# Shaping a minibinder for ThiS

The target was the thiamine biosynthesis protein ThiS from Chryseobacterium.

Target sequence: MELIINHTRKTFDVLPENLEALLAIELPGKRKGIAVALNNRIIPLSAWAETILSNNDSILIITATQGG

Starting minibinder: SPNEPVDLSEIENAAKRLVALAGDPKAAERLIKKIIKKYKYHPDNFIFVESFLRKRAKKSSKKTRKKILRVIRIFKRNLKKKGFGYLFNPNQ

Backbone model:
């Protein structure tokens, strides 16, 4: 099974349970300042745990930069 | 509704409007205040706005890049004033 993460295809034996689980794998030690879009829809933090992933989902993960 | 998903293209369009105003910092700040008011219930939107602005700056001439970086500074300053400064400390 596969996901497209930041324009790169990644293979999983089993997809992560939800978007929150994916982010724990991709950004271990998760901090504030993470933003995520699934299939061009911005998914707020409050919805990460309820967002189920499907094969070939497109996910954009970005982090805020410090400073100006 | 504040809980409705936001299309990524809408946020990209907001960033494009800010780039078009990069030579007029007063006009850019007025638009920044409107963007903050519109999207404040989903602060993750502001991280995408900054990301699109920085992406455009990397593709721009040195002169235009400096103007876009000024817009980013104004944007972050206004976000900090509105209580969104935490967005810029991802390790805390």
């Amino acid at each position: 099974m596969e996901l497209i993460i930041n324009h790169t295809r990644k293979t999983f034996d089993v997809l992560p349970e939800n978007l929150e689980a994916l982010l724990a794998i991709e950004l271990p030690g998760k901090r504030k300042g993470i933003a995520v879009a699934l299939n061009n829809r911005i998914i707020p933090l409050s919805a990460w745990a309820e967002t189920i992933l499907s094969n070939n989902d497109s996910i954009l993960i970005i982090t805020a930069t410090q400073g100006g | 509704s504040p809980n409705e998903p936001v299309d990524l293209s809408e946020i990209e369009n907001a960033a494009k409007r800010l780039v078009a105003l990069a030579g007029d910092p007063k006009a850019a700040e007025r638009l920044i205040k409107k963007i903050i008011k519109k999207y404040k219930y989903h602060p993750d939107n502001f991280i995408f706005v900054e990301s699109f602005l920085r992406k455009r700056a990397k593709k721009s001439s040195k002169k235009t890049r400096k103007k876009i970086l000024r817009v980013i500074r104004i944007f972050k300053r206004n976000l900090k004033k509105k209580g969104f400064g935490y967005l810029f400390n991802p390790n805390q």

All structures and outcomes described here were computed, so they are plausible predictions that no measurement has verified.

## The rim of the interface and the binder's N-terminal segment

Engagement of the target by the p.Glu50Pro+p.Leu87Tyr variant was predicted to wane sharply relative to the starting design, which served as the template. Binder Glu50, in helix 3, had hydrogen-bonded to target Thr65, while binder Leu87, in a loop, had grazed target Gly33 and Ala64. The variant could not be placed reliably on ThiS. Proline lacks the amide hydrogen that a helix needs, making it a likely culprit, although the edits were not separated.

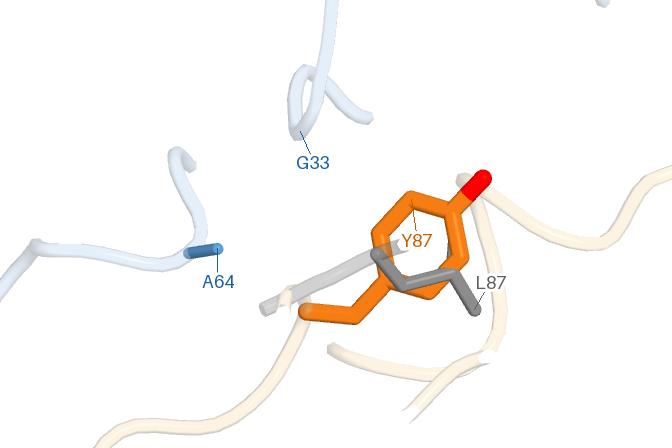
The p.Leu87Tyr edit beside target Gly33 and Ala64, with the old side chain gray, the new one orange and target residues blue. Throughout, dashed lines are the polar contacts of just the one model drawn; some don't hold up in repeat predictions, and the text doesn't count them.

In the model, p.Leu8Tyr appeared to compromise binding. Binder Leu8, in helix 1, had rested against target Ala37, Asn40 and Ile42. Tyrosine kept the backbone hydrogen bond to Asn40 but traded Ala37 and Ile42 for target Leu60. Among other shifts, binder Ser9 gained bonds to Asn40 and binder Ile11 left Ile42. The larger ring probably fitted this patch less well.

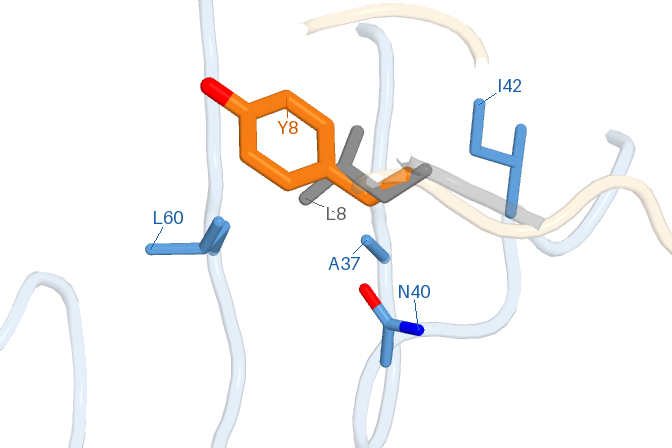
The p.Leu8Tyr edit with target Ala37, Asn40, Ile42 and Leu60.

The p.Glu50Pro+p.Asn91Arg variant seemed, by prediction, to bind far less strongly than the template. Again, no dependable complex emerged. Binder Asn91, in a loop, had made no lasting contact, so suspicion fell once more on the proline, which removed the side chain bonded to target Thr65 and may have distorted helix 3.

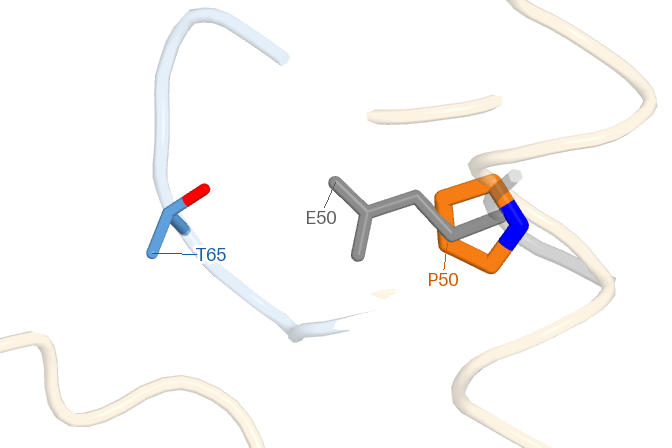
The p.Glu50Pro edit beside target Thr65.

The pair p.Val6Tyr+p.Ile47His was best thought of as a large downgrade to predicted binding. Binder Val6, in a loop, had packed against target Ile42 and paired with its backbone. Binder Ile47, in helix 3, had covered target Gly33, Ala35, Ile62 and Ala64. Both edits put larger, more polar rings at nonpolar contacts, but with the variant's placement uncertain, neither could be singled out.

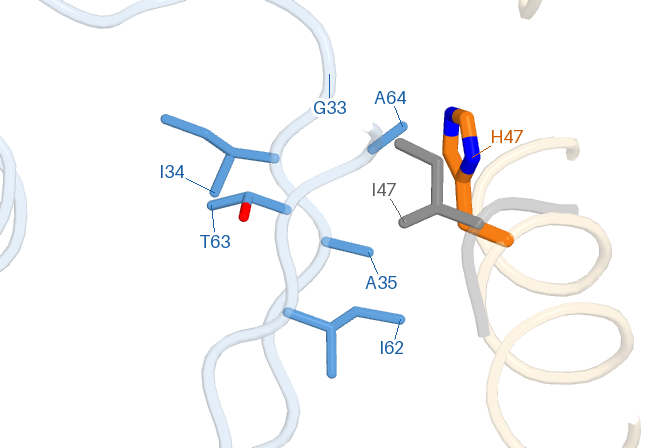
The p.Ile47His edit among target Gly33 to Ala35 and Ile62 to Ala64.

## Helix 3 and the target's strands

Under p.Asp44Trp+p.Lys76Asn, the modelled interface became much weaker. Binder Asp44, in helix 3, had hydrogen-bonded to the backbone of target Leu45, and binder Lys76, in helix 4, to that of target Thr65 and Gly67. The model found no convincing arrangement for the variant. Tryptophan may have been too bulky, or asparagine too short to replace lysine.

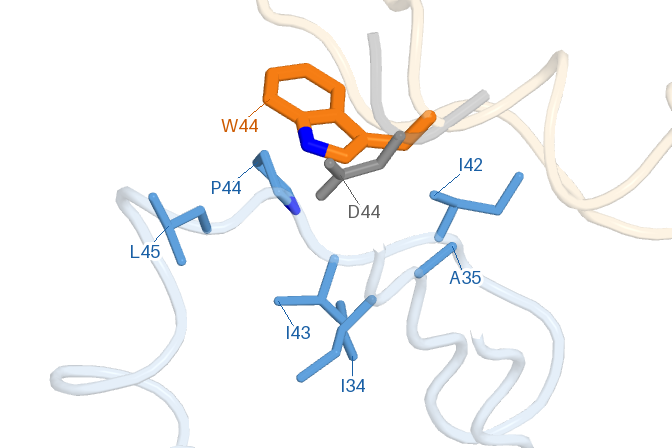
The p.Asp44Trp edit with target Ile34, Ala35 and Ile42 to Leu45.

Predicted engagement of the target intensified with p.Asp44Glu+p.Ser51Tyr, and this variant became the template. Binder Glu44 gave up the bond to target Leu45 and lay against target Ala35 and Pro44. Further along helix 3, binder Ser51 had only brushed target Ile62, whereas tyrosine covered both Leu60 and Ile62. Both longer side chains plausibly buried more nonpolar surface, though the credit could not be divided.

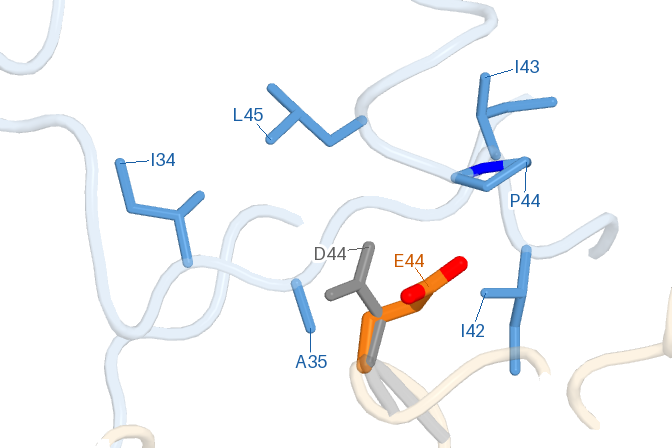
The p.Asp44Glu edit with target Ile34, Ala35 and Ile42 to Leu45.

According to the calculation, p.Glu44Thr+p.Phe88Leu appeared to compromise binding. Binder Thr44 retained target Ala35 but lost Pro44. Binder Phe88, in a loop, had leaned on target Ala64, while leucine merely skimmed target Thr65 and Gln66. Binder Lys76 also lost a bond to Thr65. Either smaller side chain could have cost useful packing.

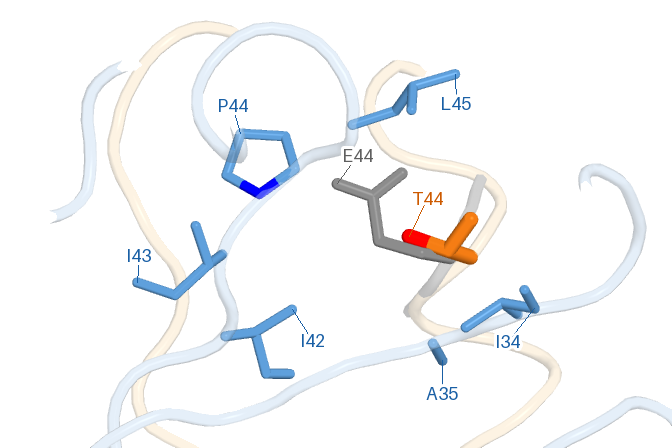
The p.Glu44Thr edit with target Ile34, Ala35 and Ile42 to Leu45.

The p.Phe48Tyr variant seemed to bind much less strongly than the template in the prediction. Binder Phe48, in helix 3, had sat on a hydrophobic patch formed by target Ala35, Val36, Ala37, Ile42, Leu60 and Ile62. Tyrosine kept most of that packing and added hydrogen bonds to the backbone of Ala35, Ala37 and Leu60. Burying a hydroxyl means stripping away its water, and the new bonds apparently did not repay that cost.

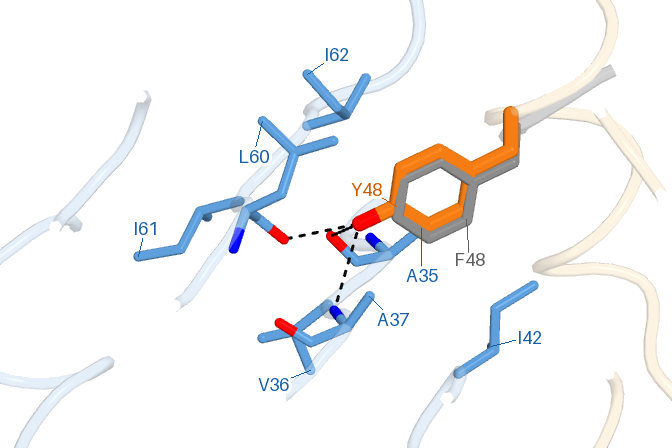
The p.Phe48Tyr edit among target Ala35 to Ala37, Ile42 and Leu60 to Ile62.

## Helices 1 and 3 around target Ile42

The edit p.Leu8Pro amounted to a severe downgrade to computed binding. At binder position 8, proline touched target Asn40, Arg41 and Ile42, but lost leucine's contact with Ala37 and its backbone bond to Asn40. Binder His42 also left target Pro44. Proline's inability to donate a backbone hydrogen bond may explain why it fared worse than tyrosine had here.

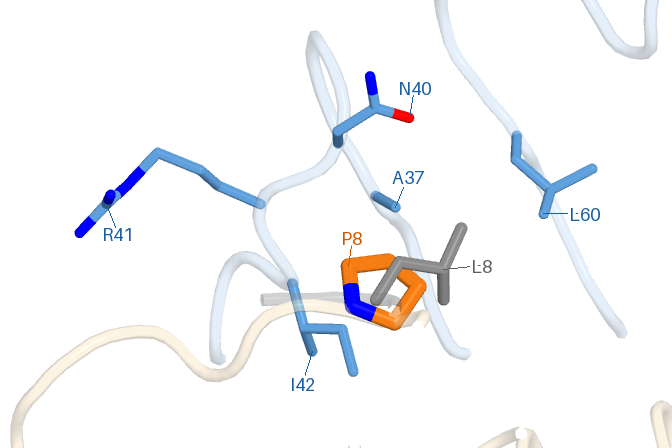
The p.Leu8Pro edit with target Ala37, Asn40, Arg41, Ile42 and Leu60.

Under p.Glu44Lys, the interface was expected to become far weaker. Binder Lys44 abandoned target Ala35 and Pro44 for target Ile34, packing against it and bonding to its backbone, and binder His42 lost Pro44 too. The longer, oppositely charged side chain seemed poorly suited to the site that glutamate had occupied.

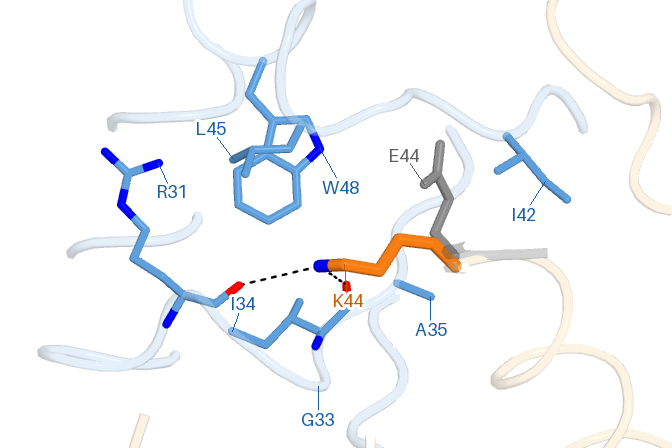
The p.Glu44Lys edit with target Arg31, Gly33 to Ala35, Ile42, Leu45 and Trp48.

Modelled engagement by the p.Asn45Met+p.Tyr51Val variant waned greatly. Binder position 45, in helix 3, stayed at the fringe of target Ile42, while binder Val51 kept target Ile62 but no longer reached Leu60. Binder His42, Ile47 and Lys76 each lost a contact as well. This suggested that tyrosine's reach mattered, without excluding harm from methionine.

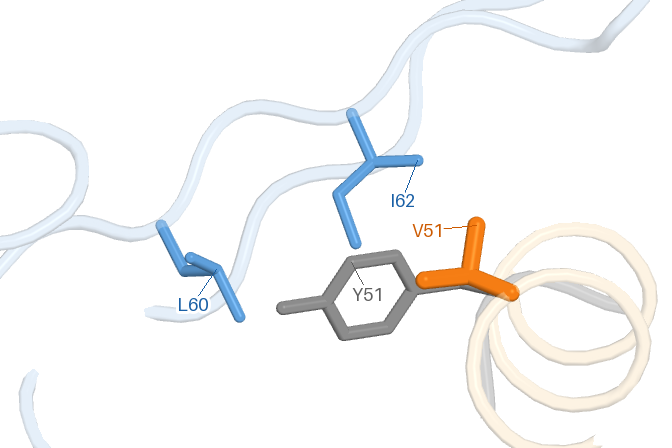
The p.Tyr51Val edit beside target Leu60 and Ile62.

As modelled, p.Ile47Phe appeared to impair binding. Binder Phe47 met the same target residues as isoleucine: Gly33, Ile34, Ala35, Ile62 and Ala64. Elsewhere, binder Pro5, Glu44 and Lys76 lost contacts with target Arg41, Ala35 and Thr65, respectively. Making room for the ring may have displaced other parts of the binder.

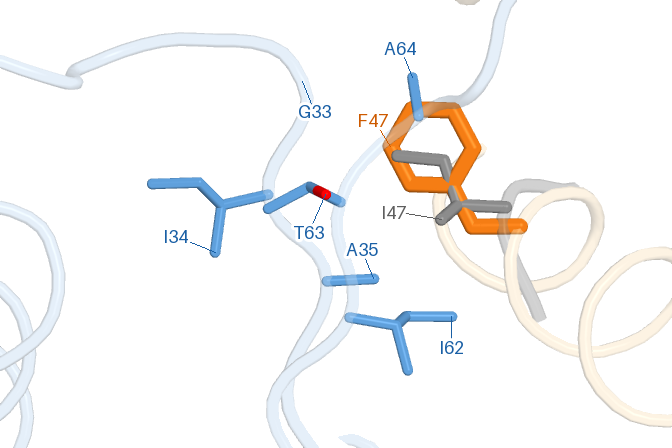
The p.Ile47Phe edit among target Gly33 to Ala35 and Ile62 to Ala64.

The p.Phe48Val variant was predicted to bind more strongly than the template, and replaced it. Of the broad patch under phenylalanine, binder Val48 touched only target Ile42 and Ile62. Binder His42 also lost target Pro44, and binder Lys76 its bond to target Gly67, so the contacts did not explain the gain. Perhaps a compact residue let helix 3 settle more comfortably while, unlike tyrosine, keeping the site nonpolar.

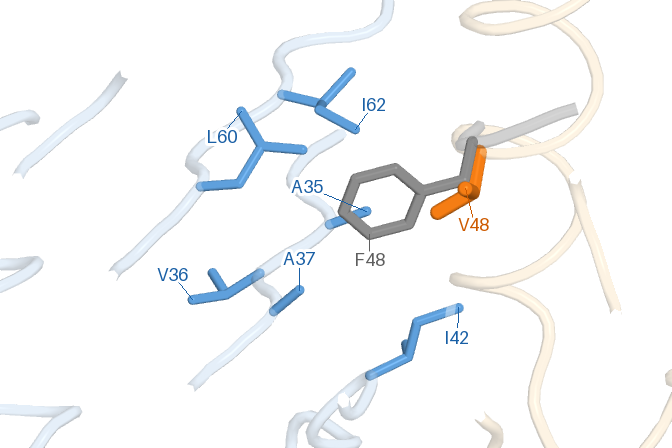
The p.Phe48Val edit among target Ala35 to Ala37, Ile42, Leu60 and Ile62.

## The flanking loops and the face of helix 3

The pair p.Asp7Leu+p.Asn45Ser counted as an upgrade to predicted binding and was carried into the template. Binder Asp7, in a loop, had formed a salt bridge with target Arg41, whereas leucine only grazed target Asn40, Arg41 and Ile42. Binder Ser45, like asparagine, hardly met Ile42. Nearby, binder Leu8 and Ser9 gained hydrogen bonds to Asn40, although Leu8 left Ile42. The benefit may thus have been indirect, and could have come from either edit.

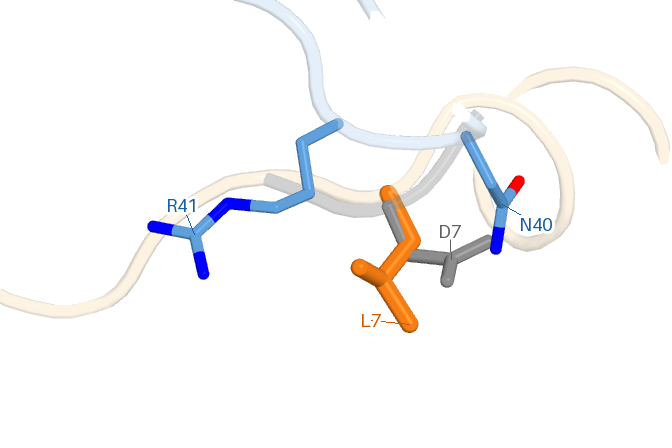
The p.Asp7Leu edit beside target Asn40 and Arg41.

Under p.Arg54Asn+p.Asn89Phe, the computed interface became neither clearly stronger nor weaker, and the template stayed. Neither binder Arg54, in helix 3, nor binder Asn89, in a loop, had a persistent contact in the template. Afterwards, Asn54 just reached target Thr65 and Phe89 remained free. Binder Glu50 gained bonds to Thr65 and binder Pro90 met target Lys32, without evident benefit.

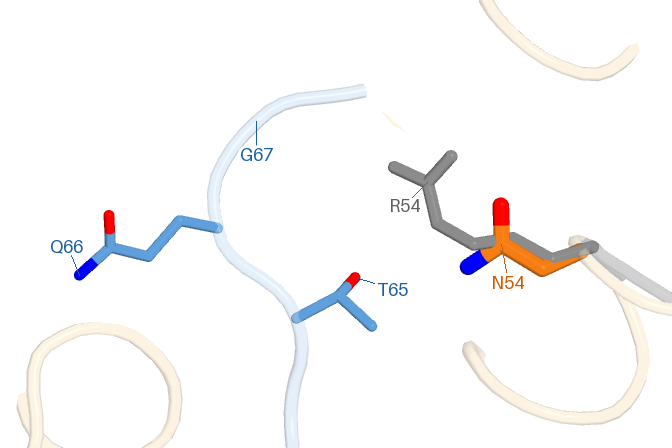
The p.Arg54Asn edit with target Thr65, Gln66 and Gly67.

Predicted engagement by the p.Ala22Lys+p.Ile47Leu variant persisted essentially unchanged, and neither edit was kept. Binder position 22, in a loop, had no stable contact before or after. Binder Leu47 held target Gly33 to Ala35 and Ala64 but lost Ile62. Binder Glu50 and Lys76 gained bonds to target Thr65, while binder Ile11 left target Ile42. An aliphatic residue of the same size seemed tolerable at position 47.

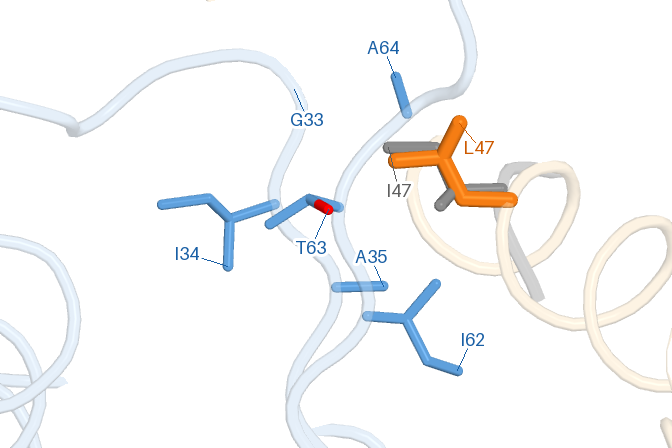
The p.Ile47Leu edit among target Gly33 to Ala35 and Ile62 to Ala64.

In the prediction, p.Glu44Asp+p.Tyr51Pro appeared to compromise binding severely. Binder Asp44 regained the backbone bond to target Leu45 but surrendered packing against target Ala35, Ile42 and Pro44, and binder Pro51 lost target Leu60. Binder Ile11 and Val48 also came off Ile42, and binder Ile47 off target Ile62. Such widespread losses were consistent with proline disturbing helix 3, though the shorter acid may have contributed.

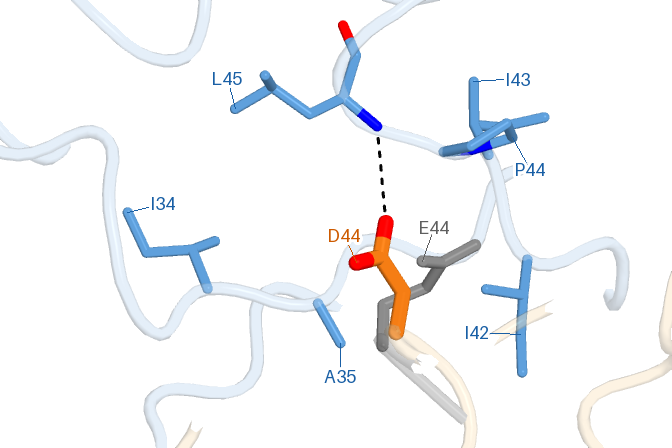
The p.Glu44Asp edit with target Ile34, Ala35 and Ile42 to Leu45.

The p.Leu7Phe variant seemed, in the model, to bind about as strongly as the template, which was retained. Binder Phe7 lay more fully against target Asn40 and Arg41, but binder Val6 stopped packing against target Ile42. The gain and loss may have cancelled.

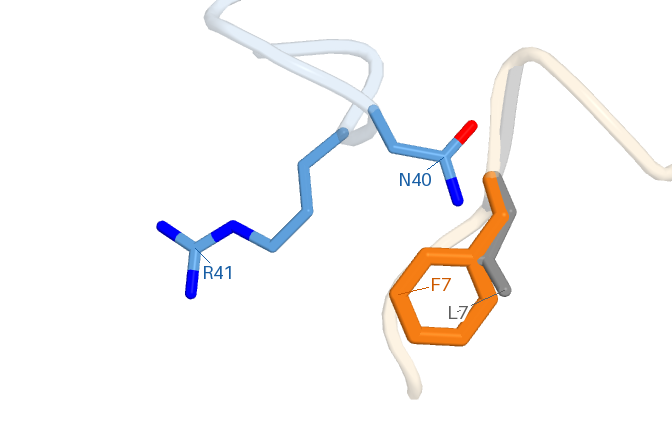
The p.Leu7Phe edit beside target Asn40 and Arg41.

The pair p.Glu44Asn+p.Ile47Leu was a downgrade to expected binding. Binder Asn44 kept target Ala35 and bonded to the backbone of target Ile34, but lost Ile42 and Pro44. As before, binder Leu47 lost target Ile62, binder Ile11 left target Ile42, and binder Glu50 bonded to target Thr65. Because Leu47 had been tolerated in another pairing, losing glutamate was the likelier cause.

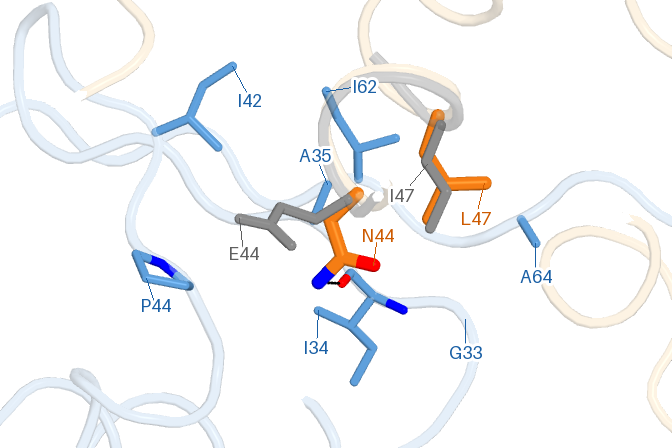
The p.Glu44Asn+p.Ile47Leu edits with target Gly33 to Ala35, Ile42, Pro44, Ile62 and Ala64.

## The whole interface

The best design carried p.Asp7Leu+p.Asp44Glu+p.Asn45Ser+p.Phe48Val+p.Ser51Tyr. It was predicted to bind far better than the starting design, with a confidently modelled interface.

Final sequence: SPNEPVLLSEIENAAKRLVALAGDPKAAERLIKKIIKKYKYHPESFIVVEYFLRKRAKKSSKKTRKKILRVIRIFKRNLKKKGFGYLFNPNQ

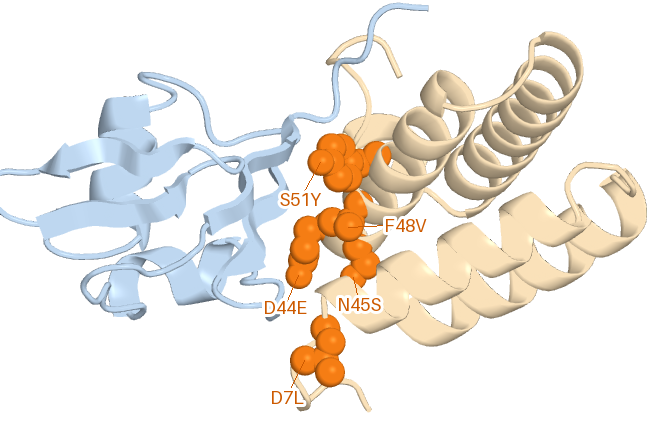
The whole final complex, with the target pale blue, the binder pale orange and side chains that differ from the start as orange spheres.

The predictions favored an intact helix 3 lying across the nonpolar surface around target Ala35, Ile42, Leu60 and Ile62. At binder position 44 they preferred glutamate, which reached target Ala35, Ile42 and Pro44. Binder position 47 suited isoleucine or leucine, and position 48 a compact, nonpolar valine. Tyrosine at binder position 51, introduced together with Glu44, spanned target Leu60 and Ile62.

At the edges, the favored binder paired the backbones of Val6 and Leu8 with target Ile42 and Asn40, respectively, supported by binder Ser9 and Ile11, and kept Phe88 against target Ala64. Binder position 7 accepted leucine or phenylalanine, alongside a small serine at 45, and did not need its salt bridge.

The predictions disfavored variants with proline at binder positions 8, 50 or 51, rings at 8 or 47, tyrosine at 48, and lysine, tryptophan or shorter side chains at 44, although several of these appeared only in paired edits. Overall, they favored well-fitted nonpolar packing and preserved backbone pairing over simply adding contacts.